# Mutating a minibinder against the phospholipase A2 receptor

The starting design is a 65-residue minibinder that sits on a C-type lectin domain of the secretory phospholipase A2 receptor from Pongo abelii. All structures and binding changes here are computed predictions, not laboratory observations.

Target sequence: HGGFCYKIDTVLRSFDQASSGYYCPPALVTITNRFEQAFITSLIGSVVKMKDSYFWIALQDQNDTGEYTWKPAGQKPEPVQYTHWNAHQPRYSGGCVAMRGRHPPGRWEVKHCRHFKAMSLC

Starting binder: NSDEEPELEVGPDGSFTMSMTLESARRYLGEEEFERLRKESKSPMEARAKFFAEVFKRKLEELKQ

Folding the sequences together gives this model.
Amino acid sequence: HGGFCYKIDTVLRSFDQASSGYYCPPALVTITNRFEQAFITSLIGSVVKMKDSYFWIALQDQNDTGEYTWKPAGQKPEPVQYTHWNAHQPRYSGGCVAMRGRHPPGRWEVKHCRHFKAMSLC
Amino acid sequence: NSDEEPELEVGPDGSFTMSMTLESARRYLGEEEFERLRKESKSPMEARAKFFAEVFKRKLEELKQ
Repeated sequence: HGGFCYKIDTVLRSFDQASSGYYCPPALVTITNRFEQAFITSLIGSVVKMKDSYFWIALQDQNDTGEYTWKPAGQKPEPVQYTHWNAHQPRYSGGCVAMRGRHPPGRWEVKHCRHFKAMSLC
Repeated sequence: NSDEEPELEVGPDGSFTMSMTLESARRYLGEEEFERLRKESKSPMEARAKFFAEVFKRKLEELKQ
């Protein structure tokens, strides 16, 4: 089609599962500006009410370099220019990034790529 | 022919899909509003985000009716 799409998948999955392209086609979301972030924040606030909800986005420190980069499935890593980190984030290197659903909604936090389970933004 | 209207689907579990083309957004928002949002944006990606935000707002208001 020649269109654009946003999707929320509410099944809790590891980052590896969510980023495979199978469950979150075509890929987890990248976020490049404050207007896109604001829309996404409004979106998750409107459809999900759970206190502890998190949503994977296409950001990770795949090689444990200390630098997080955008890497949607099947694409080269891209450097980050826009960020929306929660306070004291990123807390460690080598992790994967999920967006908080509440308190405050939309802020980015580093989570364990294989241990932590979250919903997905596609 | 392009898609007729932007789509918003909300599942019973809170899952969600929202899709549109630039043409469907232009048709739905109207030429004046579409051009206003496009002109105030610094890039095509920024404009797309604003189109999604305005379409989403209107679709939610429609559900309240």

The binder's second strand runs alongside a target strand, with F16, M18 and M20 making backbone hydrogen bonds to the target's I8, Y6 and F4. Its third helix lies against the target helix carrying F35, E36, F39, L43 and S46. Every mutation is made in the binder, on the current lead, which is the best design so far.

1. What do T21→Q, E46→F and F52→W do together? T21 rests on the target's G3, E46 on its F35, and F52 among its F4, Y6 and F39. The variant ranks far worse, with no reliable binding pose. Tryptophan may fit that aromatic cluster poorly, though either other mutation could be responsible.

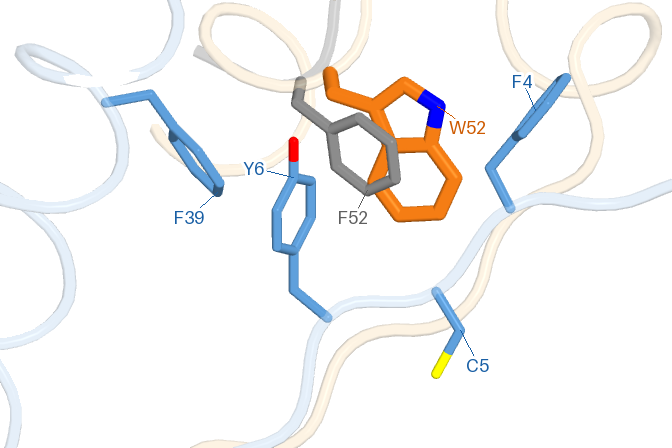
F52→W overlaid on the starting pose near target F4, Y6 and F39, with the old side chain gray, the new one orange and target residues blue. The close-ups each come from a single predicted structure, whose polar contacts are dashed; the discussion ignores those that don't recur across predictions.

2. How does F52→W fare alongside F56→E? Both original rings touch the target's F39, and F56 also reaches its L43 and S46. The predicted loss is large, and the model cannot place the binder with confidence. A charge against this greasy surface is probably costly, and the larger ring may add strain.

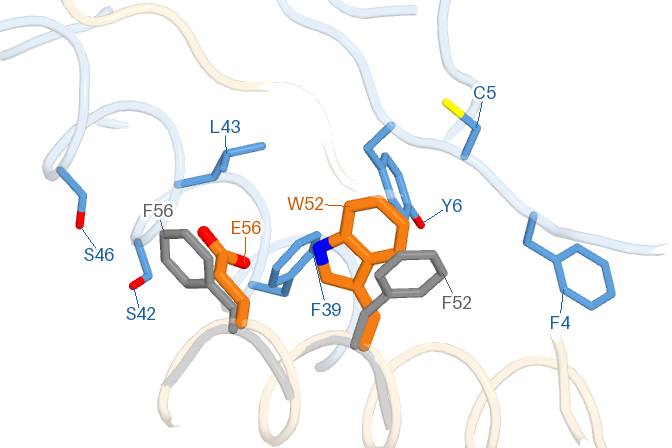
F52→W and F56→E overlaid on the starting pose near target F4, Y6, F39 and L43.

3. What about T17→S, S19→E and F52→H? T17 grazes the target's C5, Y6 and K7, S19 sits against its C5, and F52 occupies the aromatic cluster. Predicted binding is sharply reduced, leaving the pose uncertain. Histidine is smaller and more polar than phenylalanine and may pack less well, but its effect is not isolated.

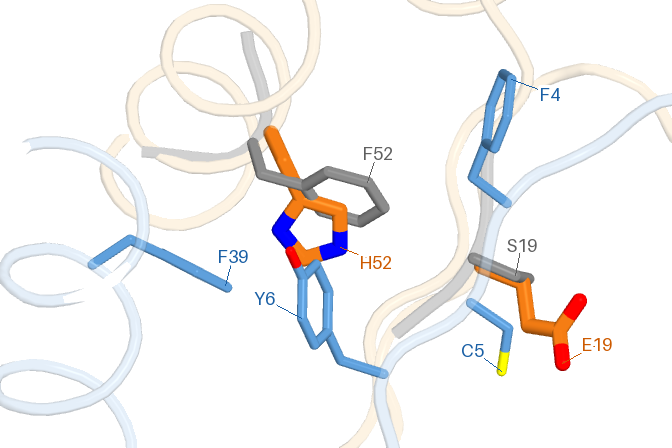
F52→H and S19→E overlaid on the starting pose near target F4, C5, Y6 and F39.

4. What follows from G14→I with F56→W? G14 only brushes the target's T10 and V47, while F56 lies along the target helix. The pair comes out far behind in the prediction, without a dependable pose. Both add bulk, so crowding at either site is plausible.

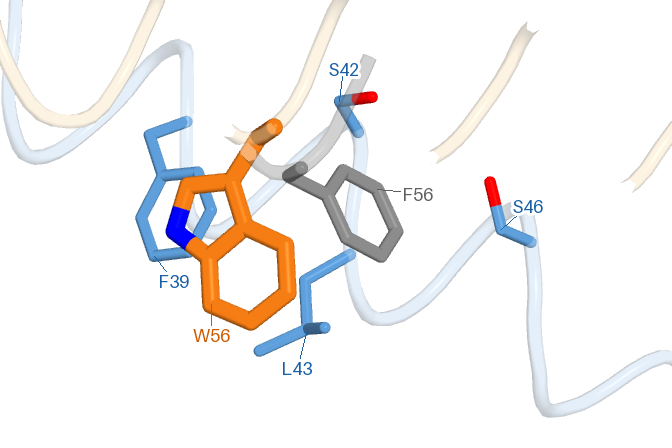
F56→W overlaid on the starting pose near target F39, L43 and S46.

5. How do S19→R and E46→R compare with the current lead? The serine contacts the target's C5 and the glutamate its F35. This design ranks much worse and has no convincing placement. Long, positively charged side chains may suit one or both of these nonpolar partners poorly.

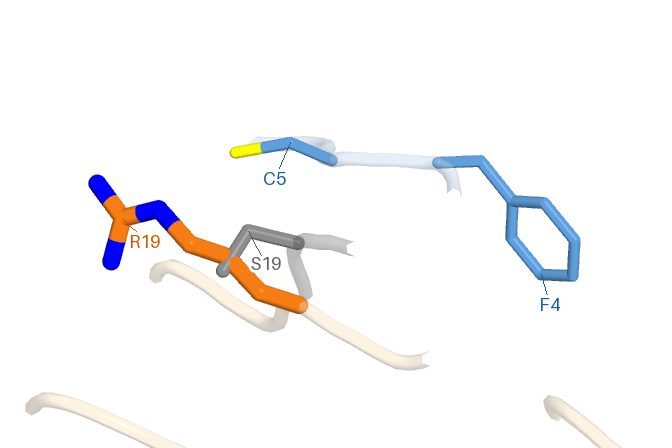
S19→R beside target F4 and C5.

6. What happens with M45→T, K50→Y and A53→T? M45 skims the target's T32 and N33, K50 leans on its F35, and A53 meets its F39. A large predicted loss follows, and the pose becomes doubtful. Threonine is less comfortable in helices than methionine or alanine, so the binder's own helix may suffer.

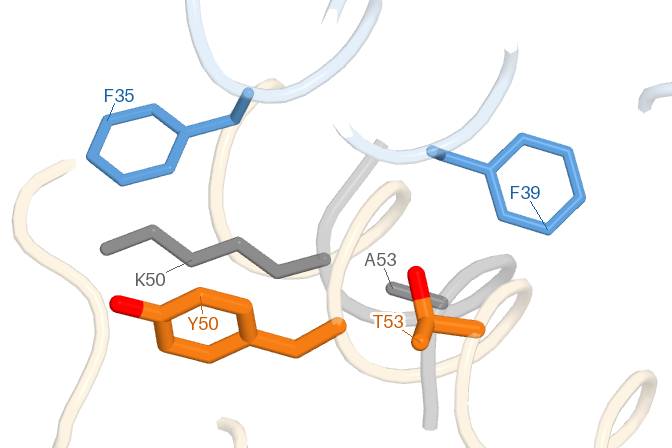
A53→T and K50→Y near target F35 and F39.

7. What does S15→I do alone? The serine makes only glancing contact with the target's I8 and T10. Predicted binding is greatly reduced, and no trustworthy pose emerges. Such light contacts do not explain the result, though isoleucine might disturb the local shape of the binder's strand.

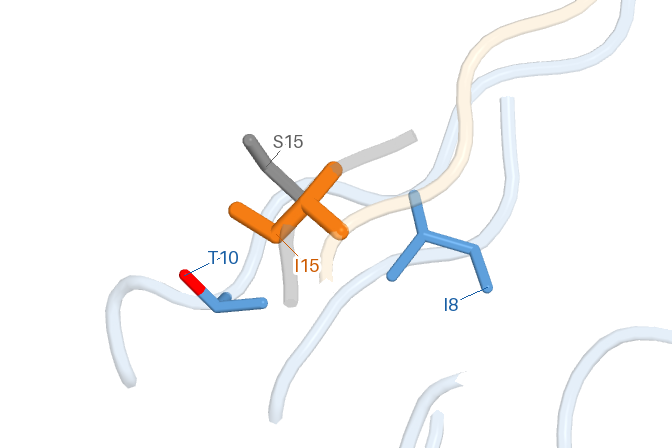
S15→I overlaid on the starting pose near target I8 and T10.

8. Where do D13→I, E46→K and F56→M leave the design? D13 hydrogen-bonds to the target's T10, while E46 and F56 rest on the target helix. The combination ranks far worse, with its placement unresolved. Isoleucine cannot make a side-chain hydrogen bond and methionine lacks a flat ring, so either could contribute, as could the charge reversal.

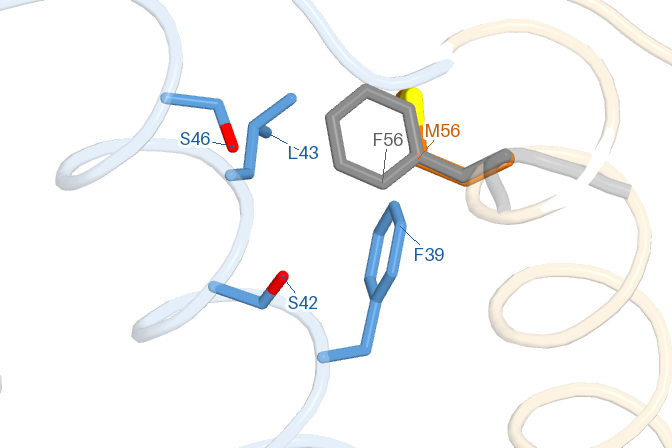
F56→M overlaid on the starting pose near target F39, L43 and S46.

9. What comes of G14→S, M45→D and R48→L? G14 lightly touches the target's T10 and V47, and M45 its T32 and N33. R48 lies against the target's F4 and forms a salt bridge with its E36. The result is a predicted gain, and all three mutations enter the current lead. S14 remains peripheral, D45 settles against the target's N33, and L48 keeps the F4 contact without the salt bridge. The binder's A49, K50 and A53 also lose touch with the target's E36, F35 and F39, respectively. Leucine may be a better partner for the F4 ring, and aspartate for polar N33, but the credit cannot be divided.

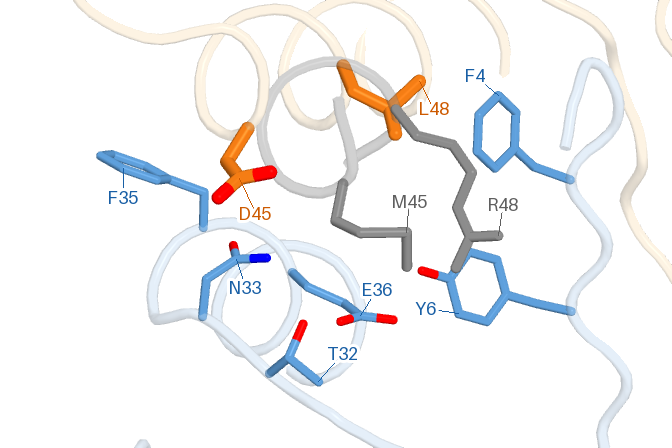
R48→L and M45→D near target F4, N33 and E36.

10. How does S14→V work with F16→V? S14 grazes the target's T10 and V47. F16 pairs its backbone with the target's I8 and presses its ring against I8, L43 and V47. The variant falls far behind in the prediction, and its pose is unreliable. As in trial 4, position 14 receives a branched hydrophobic side chain, which it may not tolerate, although neither trial tests that alone.

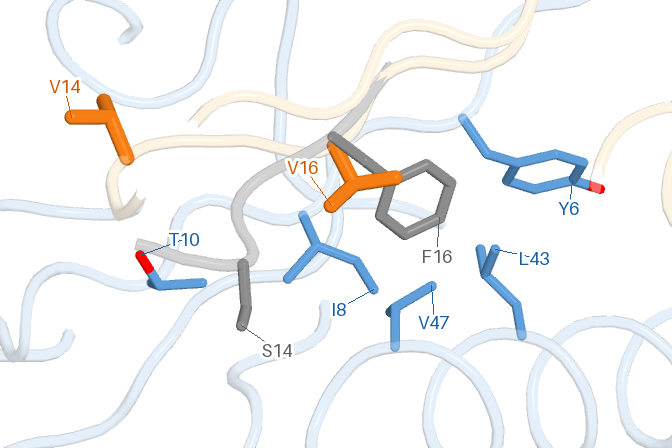
F16→V and S14→V near target I8, T10, L43 and V47.

11. What is the effect of M18→L and S19→A? M18 makes a backbone hydrogen bond to the target's Y6, and S19 touches its C5. Predicted binding is improved, so both are carried forward. L18 keeps the hydrogen bond and now also packs against the target's F39, while A19 stays on C5. The added hydrophobic contact is a likely reason, though alanine may also suit the cysteine better.

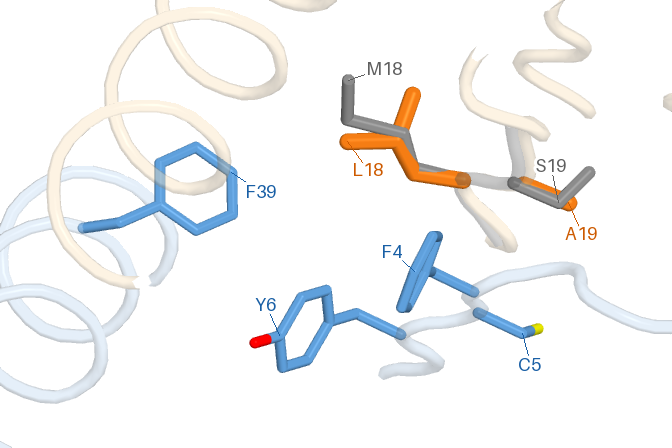
M18→L and S19→A near target C5, Y6 and F39.

12. What do S15→T, T21→R and S43→T bring? S15 brushes the target's I8 and T10, T21 sits on its G3, and S43 just reaches its F35. They bring a large predicted loss and no credible pose. Arginine may be too long for the spot beside G3, or a branched residue at 15 may be unwelcome, as in trial 7.

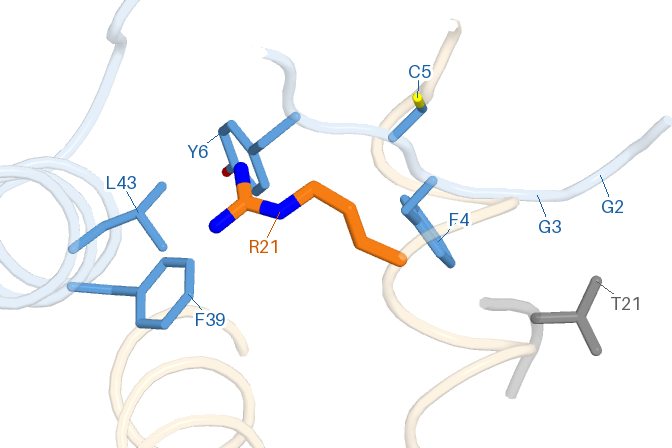
T21→R overlaid on the current lead's pose near target G2, G3 and F4.

13. How does the design respond to L18→P? The leucine pairs with the backbone of the target's Y6 and contacts its F39. The mutant ranks far worse, and the model finds no firm position for it. Proline has no backbone NH and fits poorly within strands, so it probably disrupts the pairing.

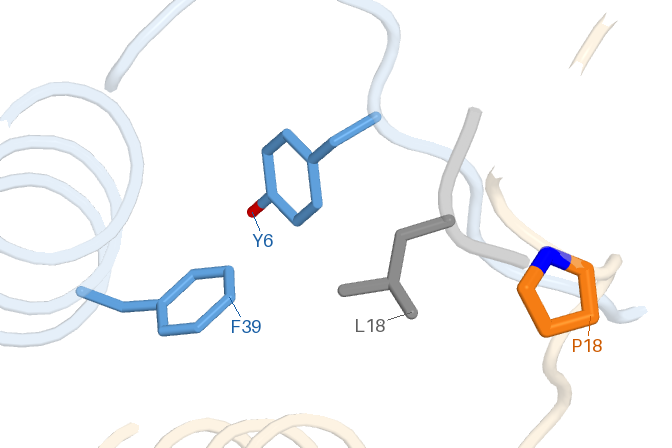
L18→P overlaid on the current lead's pose near target Y6 and F39.

14. What about E5→K? This glutamate lies in a binder loop with no lasting target contact. Predicted binding is reduced. The lysine makes no steady contact either, so the interface offers no explanation, though the shift in overall charge could matter.

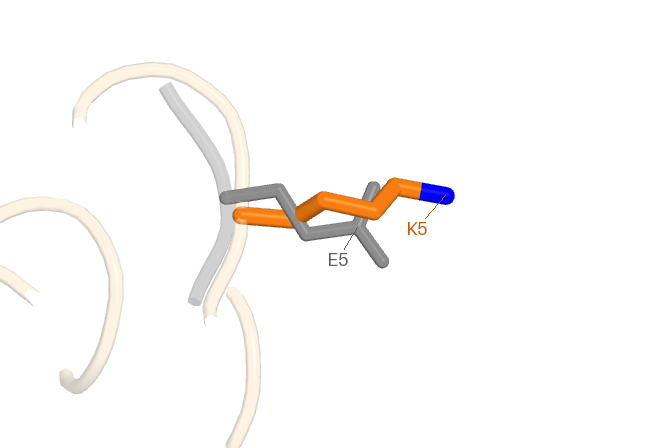
E5→K, with no target residue close enough to be drawn.

15. What difference does A49→T make? The alanine, in the binder's third helix, sits against the target's F35. The design comes out far behind in the prediction, lacking a secure pose. Threonine's branched, partly polar side chain probably crowds the ring or unsettles the helix.

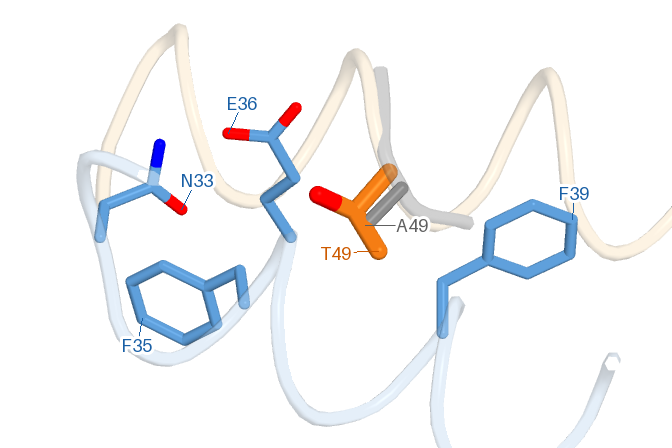
A49→T overlaid on the current lead's pose near target F35, E36 and F39.

16. How does F16→V do by itself? The phenylalanine contacts the target's I8, L43 and V47. The variant ranks better and becomes the current lead. V16 retains the backbone hydrogen bond to I8 and packs against I8 and V47, giving up L43. Valine favors strands and may fit this spot more easily. That points to S14→V as the problem in trial 10, although positions 18 and 19 have also changed since then.

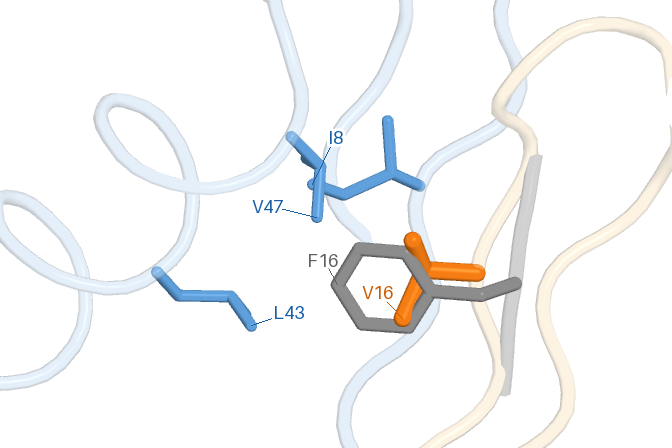
F16→V near target I8, L43 and V47.

The best design overall carries G14→S, F16→V, M18→L, S19→A, M45→D and R48→L. It ranks far better than the start, and its predicted interface is confident.

Final binder: NSDEEPELEVGPDSSVTLAMTLESARRYLGEEEFERLRKESKSPDEALAKFFAEVFKRKLEELKQ

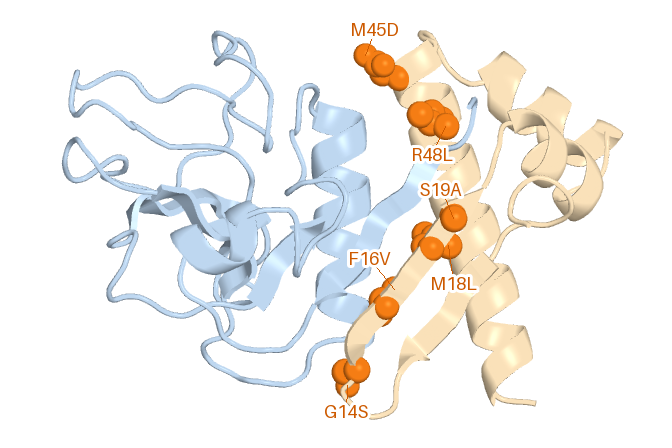
The final complex, with the target pale blue, the binder pale orange and the side chains that differ from the start as orange spheres.

The predictions favor a binder that pairs with the target's F4, Y6 and I8 through backbone hydrogen bonds from positions 20, 18 and 16. Modest hydrophobic side chains suit this strand: valine at 16 against the target's I8 and V47, leucine at 18 against its F39, and alanine at 19 against its C5. At one end of the strand, the binder's D13 hydrogen-bonds to the target's T10.

On the binder's helix, the favored design keeps phenylalanines at 52 and 56, covering the target's F4, Y6, F39 and L43, and a small alanine at 49 against its F35. Leucine at 48 and aspartate at 45 are favored as part of a set, and the salt bridge to the target's E36 appears dispensable.

The clearest things to avoid are proline at 18, threonine at 49, isoleucine at 15 and, less severely, lysine at 5. Branched hydrophobic residues at 14 and replacements for the binder's T21, E46, F52 or F56 also look unfavorable, though these were tried only alongside other mutations.